Side-chain changes in an antibody Fv modelled against a Micrarchaeota biotin–protein ligase

Target sequence: MRAEEKVKGGKLVCIELLAEGSTVASVKITGDFFLHPEDAIDSLERSLMGVDLASGESEIAARLKKALGDSQLIGASPDDLARLFRKAVIG

Starting Fv: VH: EVQLQQSGPELVKPGASVKISCKASGYTFTKRFMNWVKQSPEKSLEWIGEMYPGLEVVTYNQNFKAKATLTVDQSSSTAYMQLKSLTSEDSAVYYCARLLISSSPPGVYSLDVWGTGTTVTVSS VL: DIQMTQSPASLSASVGATVTITCRTSENIDGRLAWYQQRQGKSPQLLVYAASNLADGVPSRFSGSGSGTQYSLKINSLQSEDVARYYCQHRDFSQSTFGGGTQLEIK

A model of the two together, with the target as the first chain:
């Protein structure tokens, strides 16, 4: 499951998901955005592990916001990633 | 029938704090963002911030970070906003409002249900 | 920050008229705009989301349109119950900005 877009006012962003049954088994978030510290990407990806594929966009956005914390994300936002998650699942 | 019932009007002195409640019914409280909005006496609207009750994740408008604190009680489906160090500029009607994220088109945000409003009057 | 310019600030029209309220934005918001109605002494109510979608229970005489930096709310066959203040709003997850509002009256 994969989705990508050039987000409004931002950079090309991609999310790639693998599922086991009805839950997320792996997540890869890539793109031309700026993220500092760079290892915050691991926290963002882990926050979506085990999430039900039917989870609403609000829950996905909230998980990503919590995982981002005080890290700097520029060129994309948690709501952009949550939208991409839903697009990747829906196809 | 989704409803957001807010606490009654508050008359407070400058420098005090106030805590406004917003009780949700008719939907799953923990699964939707709750927003707070200020309406000035001049009728301008300002977004204060939002809370996702299921994970207690909060985002504030920068202008309100020092003024407002958003909390929830998940067991009672109630959102709270505390306003501190009140001045006459904080006199307003405060609304809670539920976030809608559209599915068609996907990912467009609006406030589909608004609370009953809580009037706060700060008097010297 | 996105600036929202709502016009007119006030509007007076007869029952049965067609009126248009506009909202201009300082940058392209890609249809991420909502319209609200607030009758005197009441809470705001969602009329239109995603620029053109009517919220549940909103009469079909209301319609939203626009794209890019210019958006409109149109009321056909104006009725006395439409006396209210109207707001546009741009919303993304990090920022929310309301227009200044338009007071609609019946003359």
């Amino acid at each position: 499951m994969r989705a990508e877009e050039k987000v409004k006012g931002g950079k090309l962003v991609c999310i790639e998901l693998l599922a086991e049954g009805s839950t997320v088994a792996s997540v890869k978030i890539t793109g031309d955005f700026f993220l500092h510290p760079e290892d915050a990407i691991d926290s963002l990806e882990r926050s979506l592990m085990g999430v039900d594929l039917a989870s609403g966009e609000s829950e996905i956005a909230a998980r990503l916001k919590k995982a981002l914390g005080d890290s700097q994300l520029i060129g994309a936002s948690p709501d952009d990633l949550a939208r991409l998650f839903r697009k990747a699942v829906i196809g | 029938e989704v409803q957001l019932q807010q606490s009654g009007p508050e008359l407070v002195k400058p420098g005090a704090s106030v805590k406004i409640s917003c009780k949700a019914s008719g939907y799953t409280f923990t699964k939707r963002f709750m927003n707070w909005v200020k309406q000035s006496p001049e009728k301008s609207l300002e977004w204060i911030g939002e809370m996702y009750p299921g994970l207690e994740v909060v985002t504030y408008n920068q202008n309100f970070k020092a003024k407002a604190t958003l909390t929830v009680d998940q067991s009672s489906s109630t959102a709270y906003m505390q306003l501190k160090s009140l001045t006459s500029e904080d006199s307003a009607v405060y609304y809670c409002a539920r976030l809608l994220i559209s599915s068609s088109p996907p990912g467009v945000y609006s406030l589909d249900v608004w609370g009953t409003g809580t009037t706060v009057t700060v008097s010297s | 920050d996105i600036q929202m310019t709502q016009s007119p600030a006030s509007l007076s029209a007869s029952v049965g008229a067609t009126v248009t309220i506009t909202c201009r934005t300082s940058e392209n918001i890609d249809g991420r705009l909502a319209w609200y109605q607030q009758r005197q002494g009441k809470s705001p109510q969602l009329l239109v989301y995603a620029a053109s979608n009517l919220a549940d229970g909103v009469p079909s005489r209301f319609s939203g349109s626009g794209s890019g930096t210019q958006y409109s709310l149109k009321i056909n066959s104006l009725q006395s119950e439409d006396v209210a203040r109207y707001y546009c709003q741009h919303r993304d997850f990090s920022q929310s900005t309301f227009g200044g509002g338009t007071q609609l009256e019946i003359k």

The target was biotin–protein ligase from a Micrarchaeota archaeon, possibly a single domain of it. The site comprised helical residues within E57–K66 and D79–I90, together with loop residues K8, G56 and S77. Numbering is sequential along each chain, and antibody residues are marked VH or VL. All structures and outcomes here came from computation, not from measurement. Each variant was compared with the parent sequence, meaning the best design up to that point.

The first variant, VH I101V with VL R32K and D92T, was predicted to impair binding. VH I101 in CDR-H3 had rested against target E57 and S58, whereas the shorter valine reached only E57. VL K32 still placed a positive charge near target R83, and VL T92, like the aspartate, only grazed target D79. VH V57 also lost contact with target A62. Reduced packing may have contributed, but the changes were not separated.

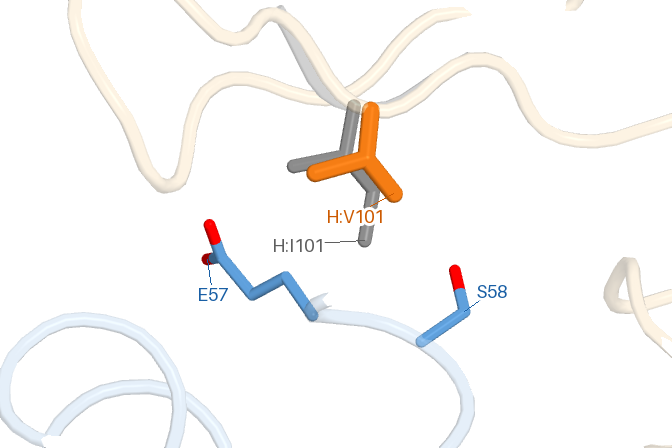
VH I101V beside target E57 and S58, with the old side chain in gray, the new one in orange and target residues in blue. Throughout, dashed lines are the polar contacts of just the one model drawn; the discussion ignores those that don't recur across predictions.

Combining VL D30N, D92S and S94D was also predicted to impair binding. The marginal contacts of VL D30 with target K8 and of VL D92 with target D79 disappeared, and VL position 94 had no stable partner before or after. Such small differences did not clearly explain the result.

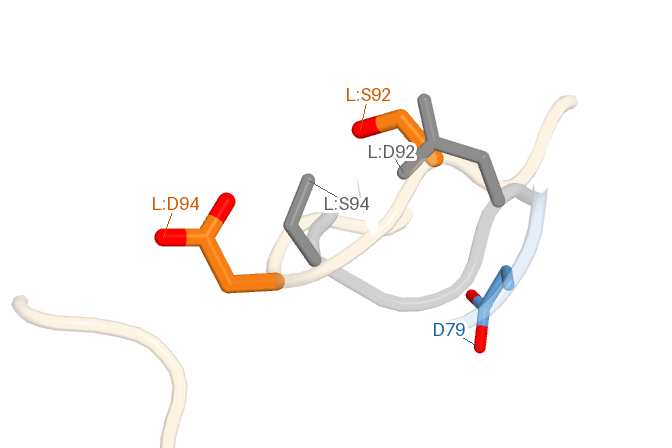
VL D92S and S94D near target D79.

VH V57R was predicted to impair binding severely. This CDR-H2 valine had lain against target A62, K65 and K66, and with arginine no reliable complex was obtained. A long cationic side chain probably suited neither the space nor the neighbouring lysines.

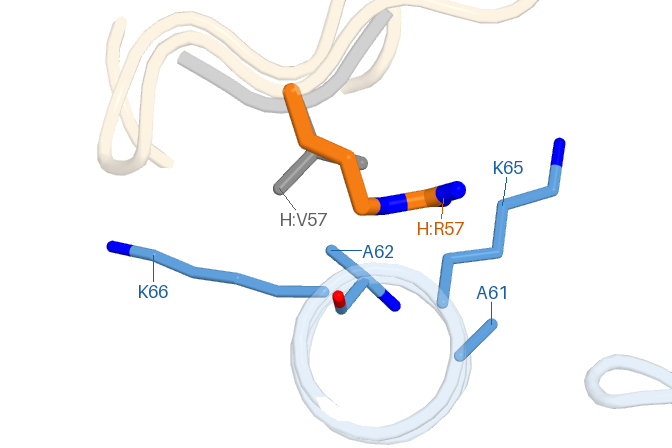
VH V57R, superimposed on the parent pose, with target A61, A62, K65 and K66.

For VH P106L and Y109N with VL D30G, a large impairment of binding was predicted. VH Y109 had packed against target D79, VH P106 had brushed target R83 and K87, and VL D30 had brushed target K8. None of the replacements held a contact. The salt bridge from VH K31 to target E59 and the packing of VH L55 on target A62 and R63 were also lost. New contacts from VL R32 to target K8 and VL F93 to target L68 evidently did not compensate.

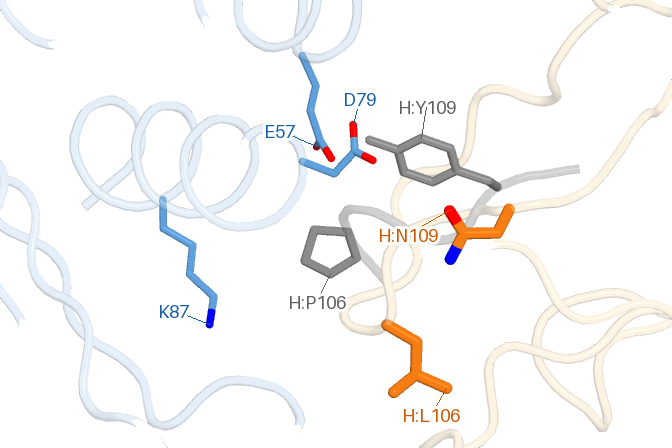
VH Y109N and P106L with target E57, D79 and K87.

VH Y109N alone was predicted to impair binding greatly, so it could have accounted for much of the preceding loss. Asparagine scarcely reached target D79. VH G107 gained a backbone hydrogen bond to target E57 and VL R32 a salt bridge to target D80, but VH K31 and I101 lost their partners. The tyrosine ring may therefore have helped position the wider interface.

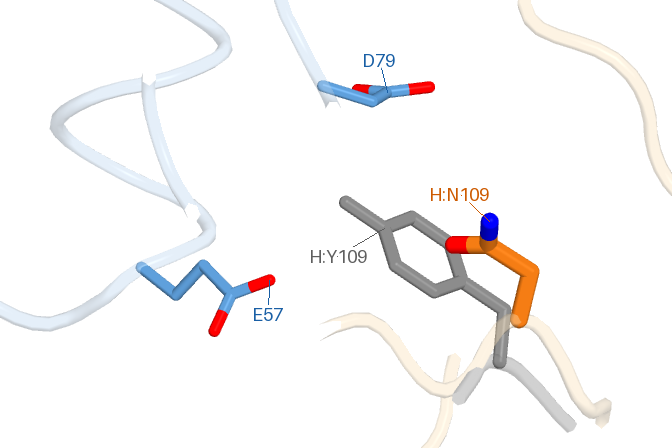
VH Y109N with target E57 and D79.

A severe predicted impairment of binding followed VH G107K. The CDR-H3 glycine had sat at the edge of contact with target E57 and R83, and the lysine variant gave no dependable pose. Crowding, repulsion from the arginine or lost backbone flexibility could each have contributed.

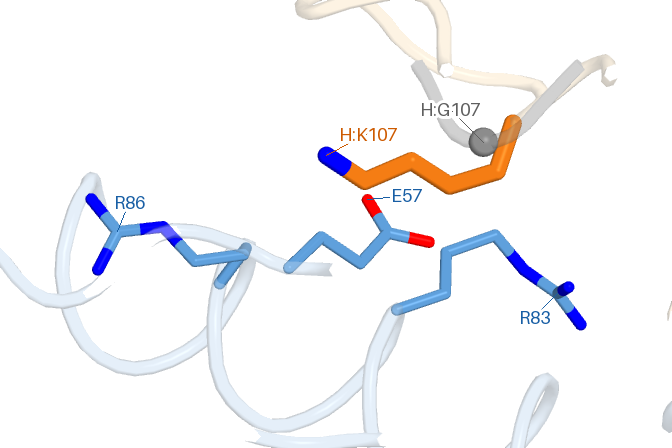
VH G107K, overlaid on the parent pose, with target E57, R83 and R86.

VH I101D was predicted to improve binding. Where isoleucine had only packed against target E57 and S58, aspartate hydrogen-bonded to their backbone and packed against G56 and S58, although VH V57 lost contact with target A62. Backbone NH groups at the start of a helix are often unpaired, so the carboxylate plausibly acted as a cap, which neither isoleucine nor valine could do. This variant became the parent sequence.

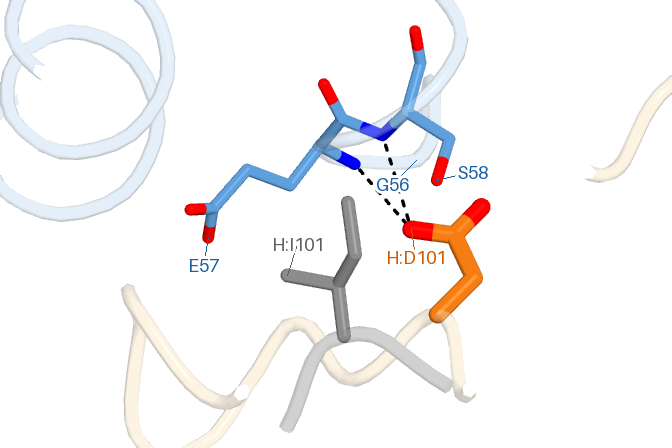
VH I101D with target G56, E57 and S58, the previous binder overlaid on the new pose.

Together, VH F33Y, VH S103I and VL F93E were predicted to improve binding further. VH Y33 in CDR-H1 kept the ring's packing on target S58 and A62. VH I103 lightly touched target R86 as well as I90, which the serine had already grazed. In CDR-L3, VL F93 had packed on target S77 and P78, while glutamate retained S77 and made a backbone hydrogen bond to D79. VH V57 regained target A62. No single change could be credited, and all three were carried forward.

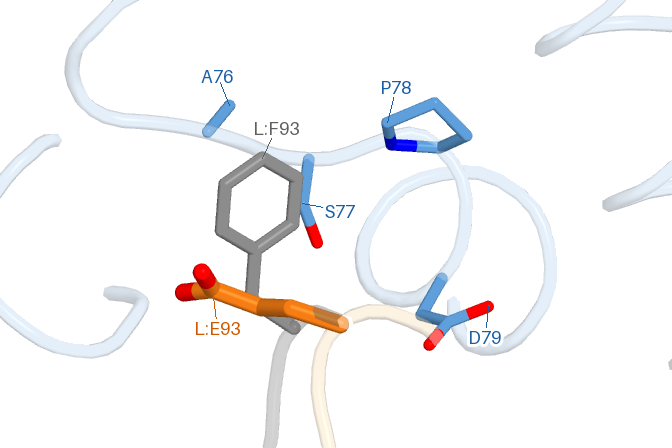
VL F93E with target A76, S77, P78 and D79.

With VH R32Y, binding was again predicted to improve. Neither residue at this CDR-H1 position made a persistent target contact, and the only other difference was that VH D101 no longer packed on target S58. The contacts thus left the gain unexplained, though an indirect effect on loop shape or charge was possible. The change entered the parent sequence.

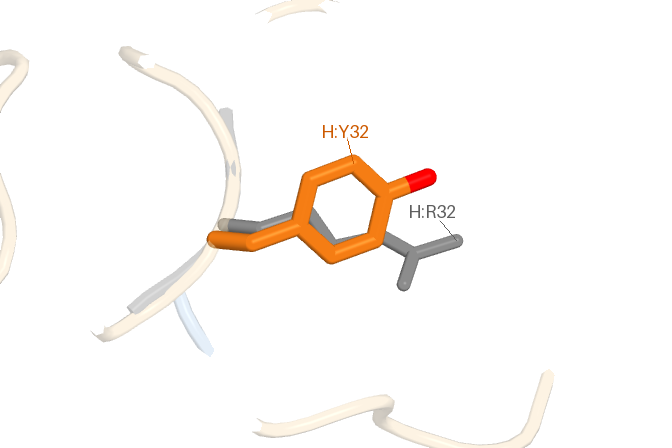
VH R32Y, with no target residue close enough to be drawn.

VH V57K was predicted to impair binding sharply. As with arginine, replacing the valine that lay on target A62, K65 and K66 left no credible pose. This supported the inference that a long, positive side chain was unsuited to the lysine-lined patch.

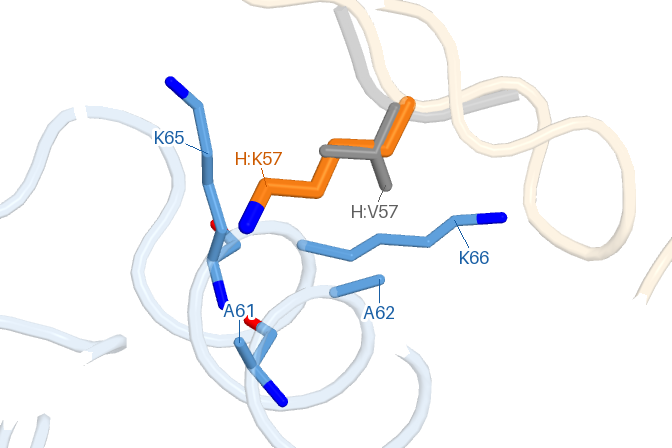
VH V57K, superimposed on the parent pose, with target A61, A62, K65 and K66.

VH G107A was predicted to impair binding. In this parent sequence the glycine made a backbone hydrogen bond to target E57, which alanine reduced to a glancing contact. The adjacent VH P106 also lost its packing on target R86, K87 and I90. Since even a methyl group was unfavorable, space or backbone geometry offered a better explanation than charge alone for both changes at this position.

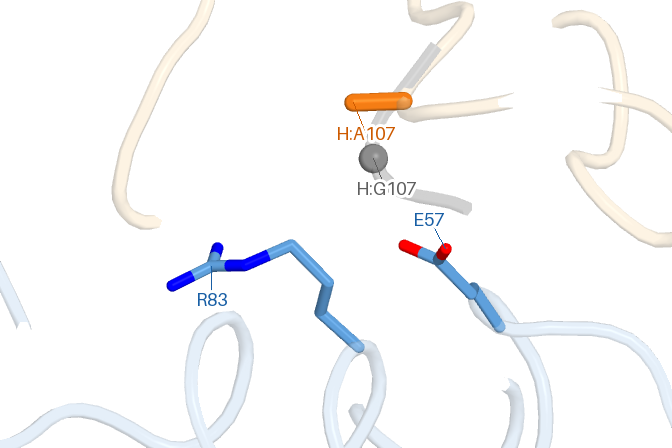
VH G107A with target E57 and R83.

Impaired binding was likewise predicted for VH Y33K. Lysine kept the contact with target S58 but not A62, suggesting that a flexible chain covered this helix face less well than a ring. VL R32 stopped packing on target R83, and VL D92 was no longer close to the like charges of target D79 and D80.

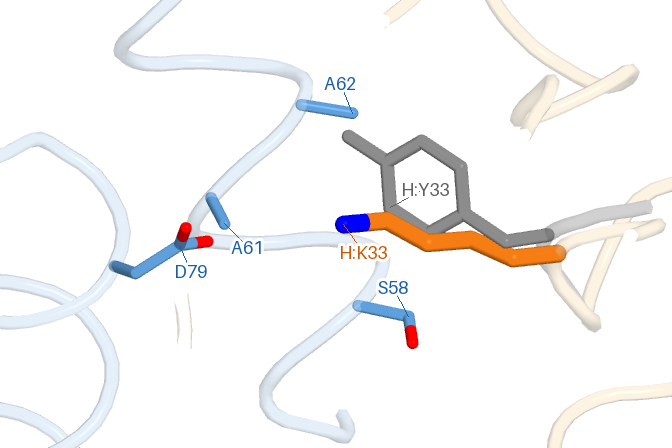
VH Y33K with target S58, A61, A62 and D79.

VH Y52F left predicted binding essentially unchanged, and the parent sequence was retained. Phenylalanine packed against target S58, E59 and A62 just as the CDR-H2 tyrosine had, so the hydroxyl appeared dispensable.

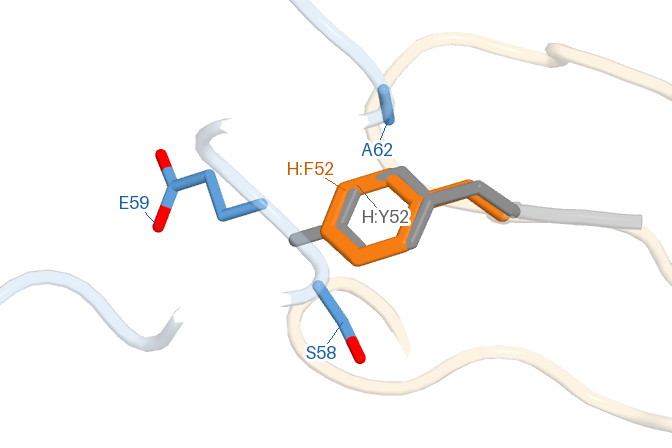
VH Y52F with target S58, E59 and A62.

VH Y52L was predicted to impair binding greatly. Leucine reached target A62 but neither S58 nor E59. The VL contacts also shifted: R32 left target R83, D92 left target D79 and D80, and E93 hydrogen-bonded to target S77 while pressing against the similarly charged D79. Taken with the phenylalanine result, this suggested that the broad aromatic ring mattered more than hydrophobicity alone.

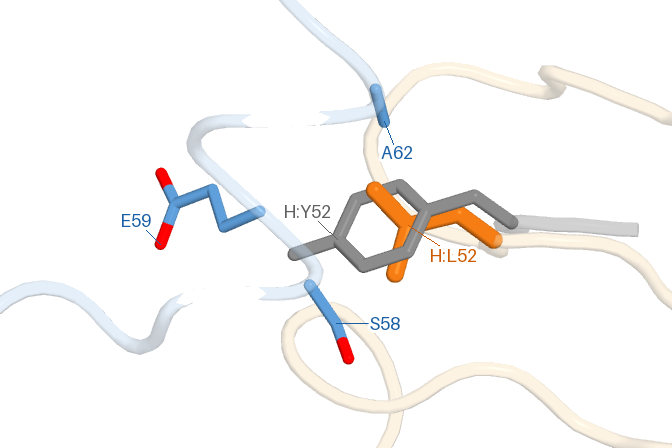
VH Y52L with target S58, E59 and A62.

VL G31N made no appreciable difference to predicted binding and was not adopted. Neither residue at this CDR-L1 position engaged the target stably, although VH D101 lost its hydrogen bond to the backbone of target S58.

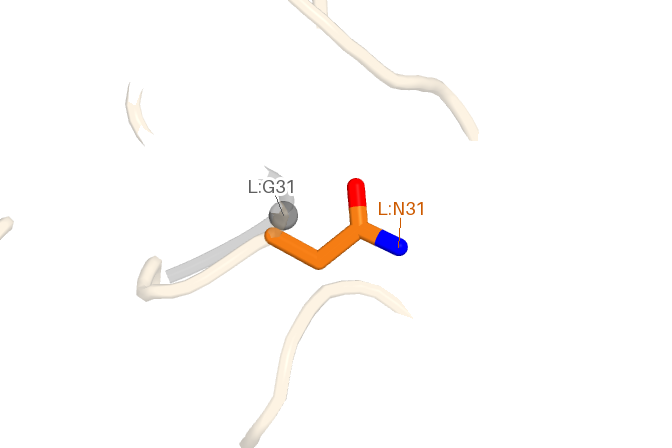
VL G31N, with no target residue near enough to be shown.

The best design overall carried VH R32Y, F33Y, I101D and S103I with VL F93E. Its interface was modelled with confidence, and it was predicted to bind far better than the starting Fv.

Final Fv: VH: EVQLQQSGPELVKPGASVKISCKASGYTFTKYYMNWVKQSPEKSLEWIGEMYPGLEVVTYNQNFKAKATLTVDQSSSTAYMQLKSLTSEDSAVYYCARLLDSISPPGVYSLDVWGTGTTVTVSS VL: DIQMTQSPASLSASVGATVTITCRTSENIDGRLAWYQQRQGKSPQLLVYAASNLADGVPSRFSGSGSGTQYSLKINSLQSEDVARYYCQHRDESQSTFGGGTQLEIK

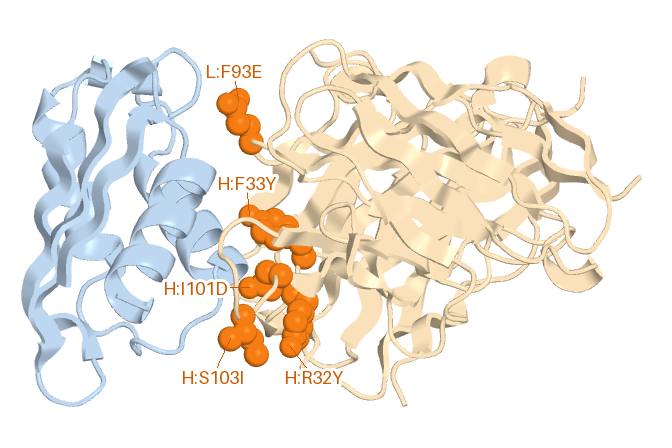
The final complex, with the target in pale blue, the binder in pale orange and side chains that differ from the start as orange spheres.

Overall, the predictions favored aromatic rings at VH 33 and 52 over target S58 and A62, and a compact valine at VH 57 against target A62, K65 and K66. In CDR-H3 they favored aspartate at VH 101 for the backbone of target E57 and S58, glycine at VH 107, and tyrosine at VH 109, which packed on and hydrogen-bonded to target E57 in the final model. Tyrosine was preferred at VH 32 for reasons that remained unclear.

The final model also placed VH L55 on target A62 and R63, and VH P106 on target R86, K87 and I90. VL E27 and R91 formed salt bridges with target K8 and D79, respectively, and VL E93 and S94 made backbone hydrogen bonds to D79, though none of these positions was tested alone. The predictions argued against lysine or arginine at VH 57, adding a side chain at VH 107, and giving up the rings at VH 33, 52 or 109.